# Shaping a nanobody against ribonuclease VapC

The starting design is a 113-residue nanobody that lies against a mostly helical surface of its target, ribonuclease VapC from Opitutaceae.

Target sequence: MLFDSEFIIRLAGQGGKPWQRRALAFIDANLDAPLYTSRICWTEFAEGCDSPAEVAAALDMFTVLEIDERVAWHASRIGRLLKGRGLHIGDNDIWIAATALAHALPLVSNNAKHFTRVPGLELRAY

Starting nanobody: DVQLQASGGGSVQAGGSLRLSCVASQNIENMKGMGWYRQVPGSQRERVALIIGFITDEAGSVEGRFTISRDNAKNSIYLQMNNLKPEDSAVYYCRAYLNSEYWGQGTQVTVSS

Predicted complex (target, then binder):
Amino acid sequence: MLFDSEFIIRLAGQGGKPWQRRALAFIDANLDAPLYTSRICWTEFAEGCDSPAEVAAALDMFTVLEIDERVAWHASRIGRLLKGRGLHIGDNDIWIAATALAHALPLVSNNAKHFTRVPGLELRAY
Amino acid sequence: DVQLQASGGGSVQAGGSLRLSCVASQNIENMKGMGWYRQVPGSQRERVALIIGFITDEAGSVEGRFTISRDNAKNSIYLQMNNLKPEDSAVYYCRAYLNSEYWGQGTQVTVSS
Repeated sequence: MLFDSEFIIRLAGQGGKPWQRRALAFIDANLDAPLYTSRICWTEFAEGCDSPAEVAAALDMFTVLEIDERVAWHASRIGRLLKGRGLHIGDNDIWIAATALAHALPLVSNNAKHFTRVPGLELRAY
Repeated sequence: DVQLQASGGGSVQAGGSLRLSCVASQNIENMKGMGWYRQVPGSQRERVALIIGFITDEAGSVEGRFTISRDNAKNSIYLQMNNLKPEDSAVYYCRAYLNSEYWGQGTQVTVSS
């Protein structure tokens, strides 16, 4: 499963205790699966951190997936499709969705408004 | 294969404190998650506390009274139980997840009024 930035921020406690508890419960229920995030989500979380060591500690349980040519291809296809339909999701959300598609992973996110615009993306709320 | 050894249970009067320990046979830094559960005969096991990475949470029924902690050097997790109540009486189990779920043999906690 690939986790978005808001999940990670909430898991770290920055969204308050009730949201942290929901994020923890979701992780605990899915420990049998590998836990992924994207380098984009790493970057968005890092905006609120004072050092790379702080980011590494918060994301220790996740494997960070990099942007490579395969991810870039998927991002180009999403961008082309959305432009052709007059739709918009943020640039970072395109890259997050592309990472999930390139690795055939479900995306864990509560942002259904944006991510349901991406065909073939399996979306899981928490 | 992971073996978990729970200890520190016993009898205590209401308002008292106990500290449970769980020692793992493998490095707990490699565990995906660890926690404490309790069970009263005839009921399902209830989650009491959880630790995933450096993040901890205690169940609402024990929030403010119980604290989970970890000591990587001793391959151990702990449950500090304060202000104990008769309804806290149960068998307490430690749980770990590495490649699958593993359970300790539980330790009895009995709180008398």

Numbering runs sequentially along each chain, without an antibody scheme, and residues belong to the nanobody unless marked as the target's. In CDR2, I52 and I55 cover a largely hydrophobic patch around target L24. R47 and R95 form salt bridges with target D28, as D57 and E63 do with target R21. K32 in CDR1 and Y97 in CDR3 rest on target loop residue L31.

All structures and outcomes here come from computation, not experiment. Each trial modifies the best design so far, called the parent.

## Trial 1

L50 rests on target D28, and G53 grazes target M61. Are L50R and G53K together enhancing, neutral or detrimental?

Result: Enhancing, by prediction. R50 lies along target L24 and A25 and replaces R47 in a salt bridge with target D28. K53 pairs with target D60 and touches target M61. Both plausibly suit these acidic sites, though neither is tested alone. Both are carried forward.

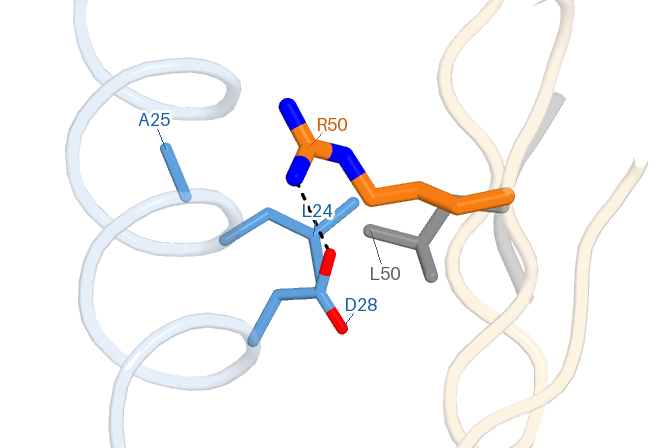
L50R, with the old side chain gray, the new one orange, and target L24, A25 and D28 blue. Only one of the repeated predictions is pictured each time, with dashes for its possible hydrogen bonds; the text follows the consensus of the predictions, so the two can differ.

## Trial 2

I52 contacts target L24, I27 and D28, while R95 pairs with that same aspartate. Should we worry that I52Y with R95S might wreck binding?

Result: Yes, predicted binding is far worse. No reliable pose emerges. A bulky ring may crowd the helix, and serine cannot supply a salt bridge. The parent stays.

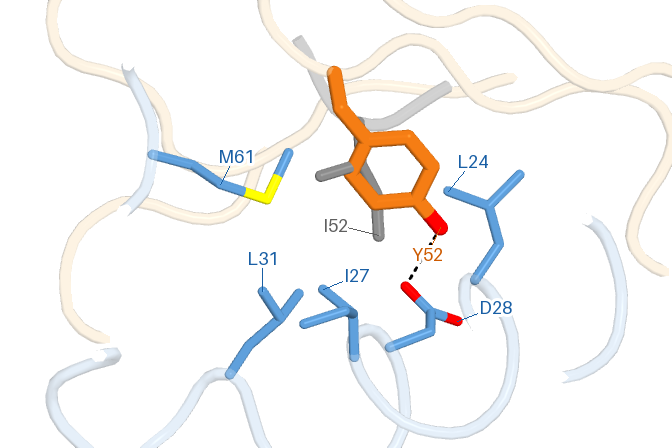
I52Y beside target L24, I27, D28, L31 and M61.

## Trial 3

R50 bridges to target D28, and I55 touches target L11, Q20 and L24. Is binding preserved, improved or reduced after R50E and I55L?

Result: Greatly reduced in the prediction. The nanobody cannot be placed with confidence. Repulsion between E50 and target D28 is a likely cause, although leucine's different shape may contribute. Neither is kept.

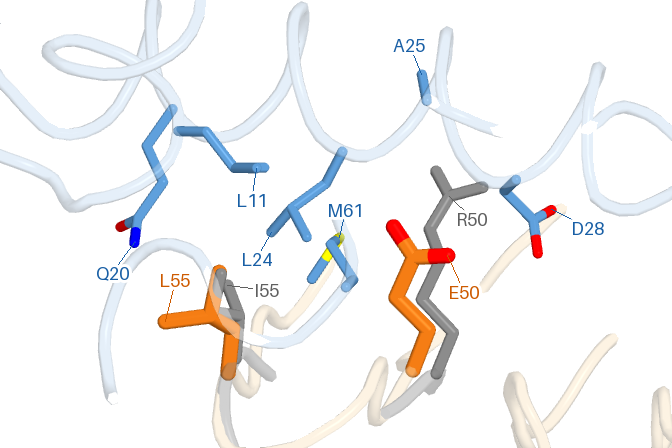
I55L and R50E with target L11, Q20, L24, A25, D28 and M61.

## Trial 4

G33 in CDR1 only brushes target L31. What consequence does G33A have?

Result: Predicted binding becomes stronger. A33 lightly touches target D28 and L31, while D57 loses its bridge to target R21 and Y97 leaves target D32. These contacts do not explain the gain; perhaps alanine steadies the loop. A33 joins the parent.

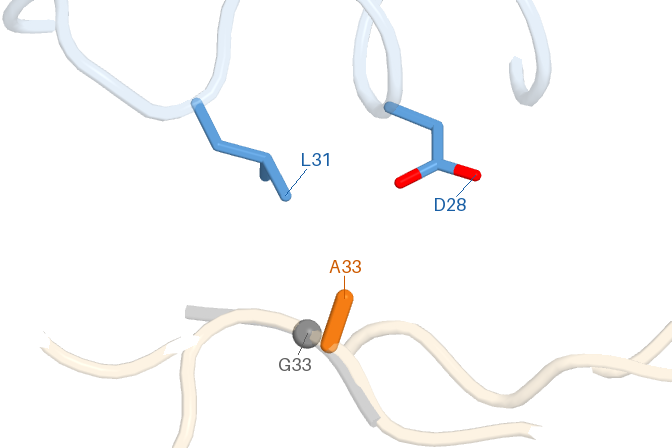
G33A near target D28 and L31.

## Trial 5

A33 just reaches target D28 and L31, and I55 sits against target L11, Q20 and L24. Is A33W with I55F enhancing, neutral or detrimental?

Result: Strongly detrimental to modelled binding. No dependable pose is found. Both side chains grow, so either might overfill its space. The parent is unchanged.

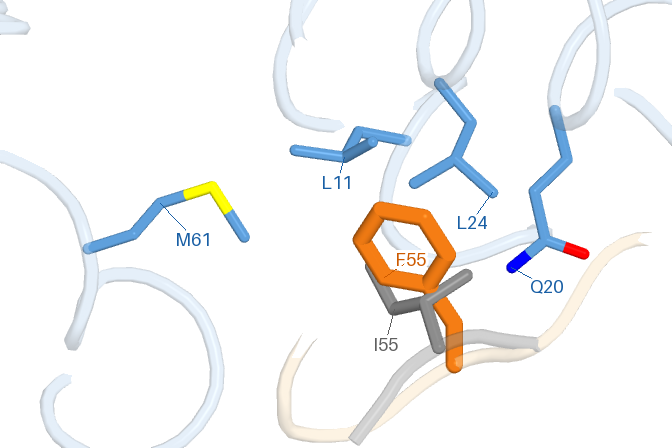
I55F, with the variant laid onto the parent's pose, beside target L11, Q20, L24 and M61.

## Trial 6

I52 lies against target L24, I27 and D28. Is there reason to fear that I52R harms binding?

Result: Yes, binding is predicted to fall sharply. The pose becomes uncertain. Since the tyrosine variant also fared badly, this site probably needs a compact hydrophobic residue, despite the nearby acid. I52 stays.

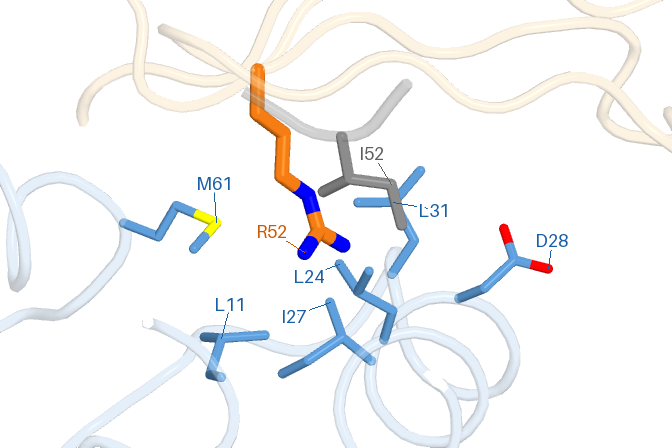
I52R among target L11, L24, I27, D28, L31 and M61.

## Trial 7

Y97 leans on target L31. Does Y97W preserve, improve or reduce binding?

Result: It reduces predicted binding. W97 touches target L31 and D32, and D57 regains its bridge to target R21. The added contacts leave the loss unexplained. Y97 stays.

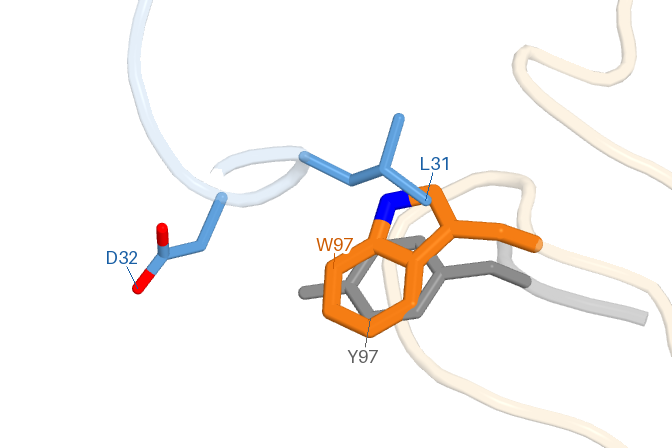
Y97W beside target L31 and D32.

## Trial 8

R50 spans target L24, A25 and D28, and Y97 meets target L31. What do R50Y and Y97V do to binding?

Result: Computed binding becomes far weaker. There is no trustworthy pose to inspect. Removing a positive charge and shortening the side chain at 97 may both cost something. Neither is kept.

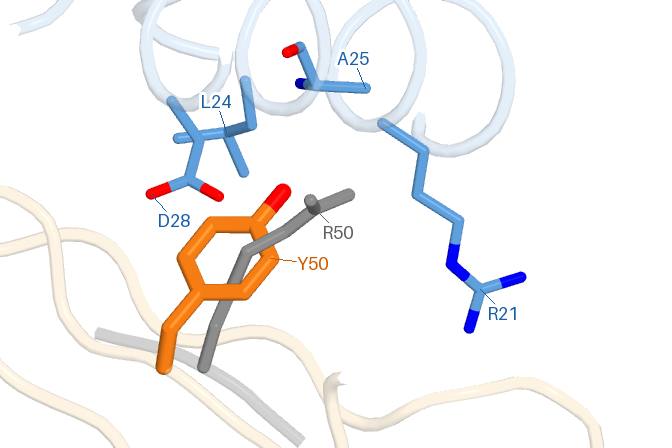
R50Y with target R21, L24, A25 and D28.

## Trial 9

R50 pairs with target D28, while E58 scarcely reaches target R21. How would you classify R50N with E58Q: enhancing, neutral or detrimental?

Result: Highly detrimental, as modelled. N50 hardly reaches target D28, I52 leaves target I27, and I55 leaves target Q20. New hydrogen bonds, from Y37 to target D28 and from the Q58 backbone to target R21, apparently cannot make up for the lost bridge and packing. The parent stands.

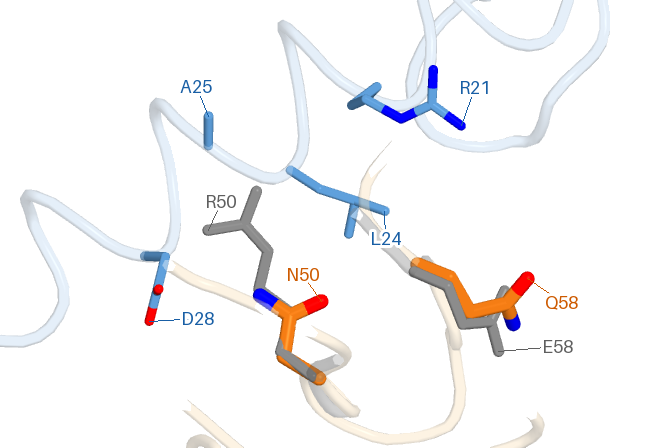
R50N and E58Q near target R21, L24, A25 and D28.

## Trial 10

K53 bridges to target D60 and touches target M61; T56 grazes target L24. Should K53H with T56E worry us?

Result: No, predicted binding is about the same. H53 still touches target M61 but loses the bridge, and E56 makes no lasting contact. I55 leaves target Q20, while D57 pairs with target R21. The K53 bridge may be dispensable, or its loss offset. The parent is retained.

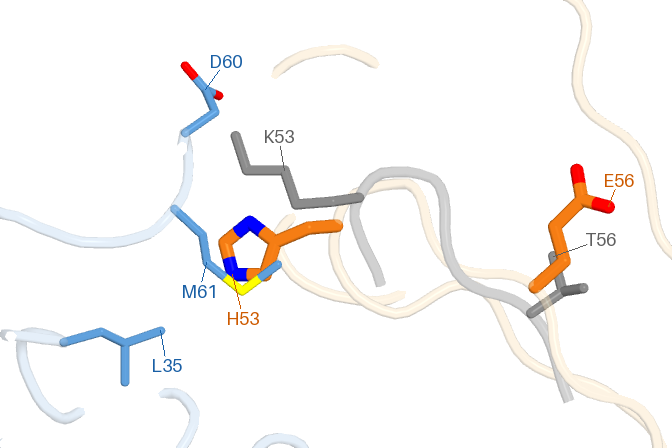
K53H and T56E with target L35, D60 and M61.

## Trial 11

Y97 contacts target L31. Is binding preserved, improved or reduced following Y97K?

Result: Roughly preserved, by prediction. K97 still meets target L31 and adds a salt bridge to target D32. That bridge may only repay the cost of ordering a flexible side chain. The parent keeps Y97.

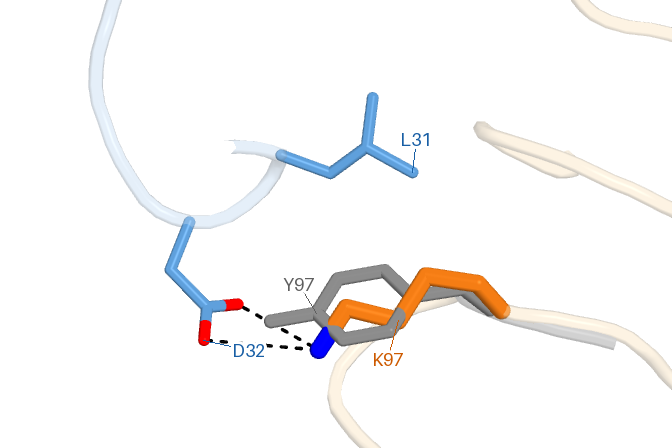
Y97K beside target L31 and D32.

## Trial 12

R50 lies along target L24 and A25 and bridges to target D28. What consequence does R50Y have on its own?

Result: Modelled binding becomes weaker. Y50 touches target L24 and D28 and hydrogen-bonds to the backbone of target A25. R47 now bridges to target D28, and D57 to target K17 and R21. Arginine's combination of charge and reach at 50 nevertheless seems hard to replace, and it stays.

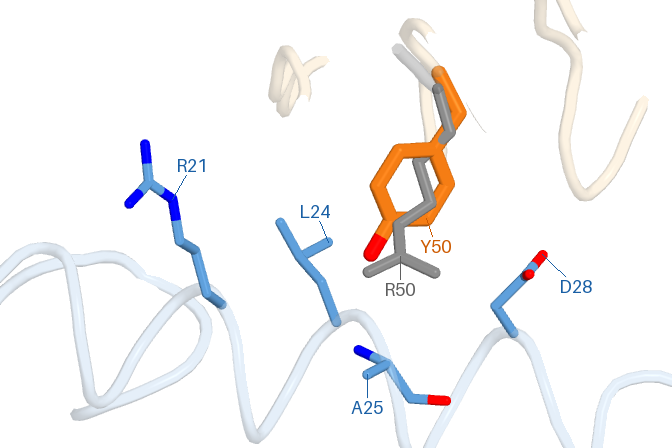
R50Y against target R21, L24, A25 and D28.

## Trial 13

F54 has no consistent contact, and I55 touches target L11, Q20 and L24. Are F54I and I55F together enhancing, neutral or detrimental?

Result: Enhancing, in the prediction. I54 reaches target A57, and F55 spreads across target L11, A12, L24, A58 and M61. The ring probably fills this hydrophobic patch better, though the two effects cannot be separated. Its acceptance here suggests that A33W was the problem in trial 5. Both substitutions enter the parent.

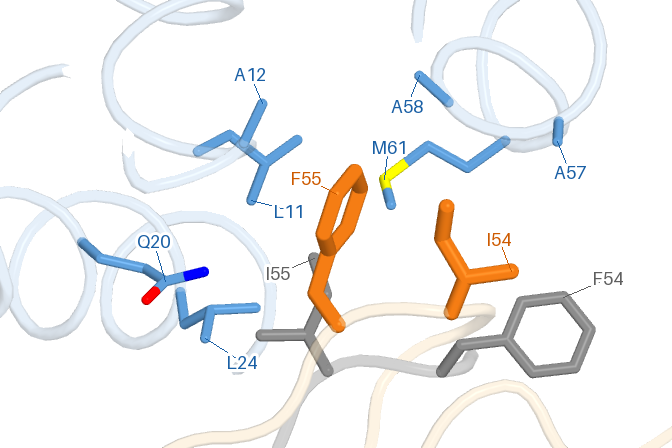
I55F and F54I with target L11, A12, Q20, L24, A57, A58 and M61.

## Trial 14

K32 touches target L31 and hydrogen-bonds to its backbone; R50 engages target L24 and D28. Should we be concerned about K32I with R50I?

Result: Yes, binding is predicted to worsen. I32 keeps the packing without the hydrogen bond, although Y97 now bonds to that backbone. I50 merely brushes target L24. Losing the lysine's bond, the arginine's bridge or both is the likely cost. Neither substitution is kept.

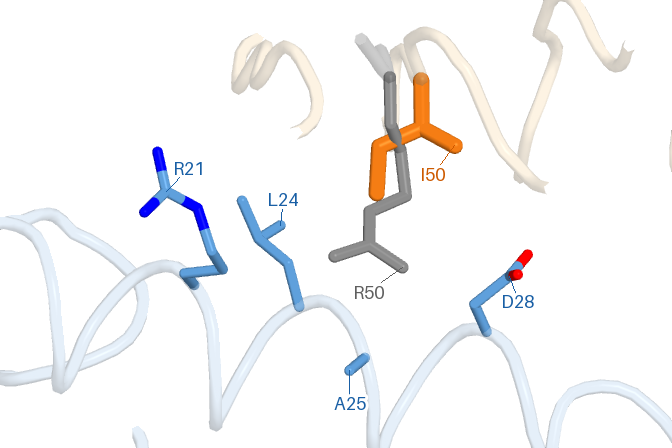
R50I near target R21, L24, A25 and D28.

## Trial 15

F55 covers the patch around target L11 and M61, and Y97 rests on target L31. Do F55W and Y97G preserve, improve or reduce binding?

Result: They greatly reduce predicted binding. W55 meets the same residues as F55, but G97 nearly loses target L31, I54 leaves target A57, and I52 leaves target D28. The larger ring may displace CDR2, while glycine removes support at the target loop. The parent stays.

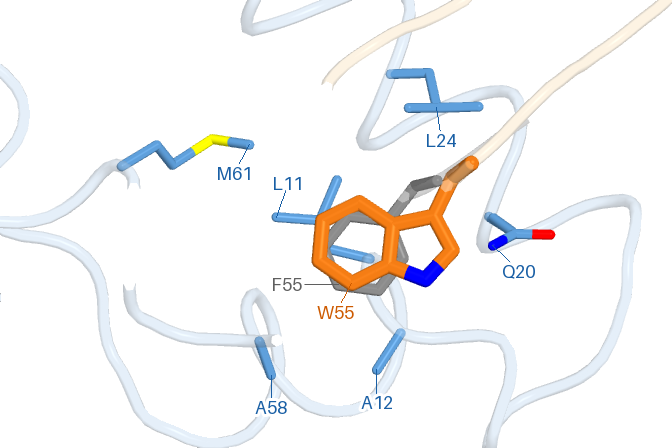
F55W among target L11, A12, Q20, L24, A58 and M61.

## Trial 16

R50 touches target L24 and bridges to target D28; F55 contacts target L11, A12, L24, A58 and M61. What follows from R50K with F55W?

Result: Predicted binding becomes far weaker. K50 keeps the bridge without the packing. W55 bonds to the backbone of target L11 but loses target A12 and A58, and I54 again leaves target A57. New salt bridges from K32 and D57 apparently cannot offset the poorer fit. Neither substitution is kept.

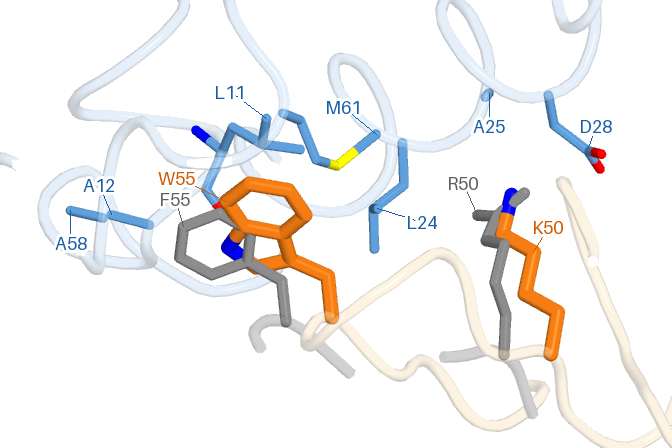
F55W and R50K with target L11, A12, L24, A25, D28, A58 and M61.

## What this target wants

The best design comes from trial 13 and carries G33A, L50R, G53K, F54I and I55F. Its interface is modelled with confidence, and its predicted binding is far better than the starting design's.

Final sequence: DVQLQASGGGSVQAGGSLRLSCVASQNIENMKAMGWYRQVPGSQRERVARIIKIFTDEAGSVEGRFTISRDNAKNSIYLQMNNLKPEDSAVYYCRAYLNSEYWGQGTQVTVSS

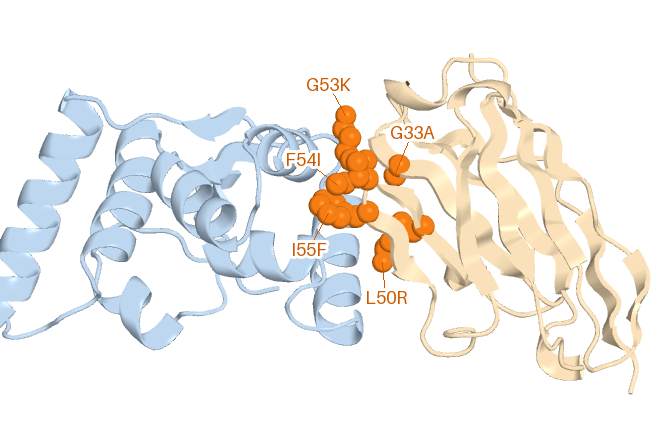
The final complex, with the target pale blue, the nanobody pale orange, and side chains that differ from the start as orange spheres.

The predictions favor a closely fitted hydrophobic center in CDR2: compact I52 against target L24 and I27, I54 on target A57, and F55 across the patch around target L11 and M61. Beside it, they favor R50 and R95 paired with target D28, alanine at 33, and K32 and Y97 holding target L31. The edges appear more tolerant, accepting lysine at 97, or histidine at 53 alongside T56E.

They argue against arginine at 52, tryptophan at 97 and replacing R50. Tryptophan at 33 or 55, tyrosine at 52 and small residues at 95 or 97 also look risky, although that evidence comes only from paired substitutions. Extra salt bridges do not reliably improve predicted binding, and seem a poor trade for packing at the center.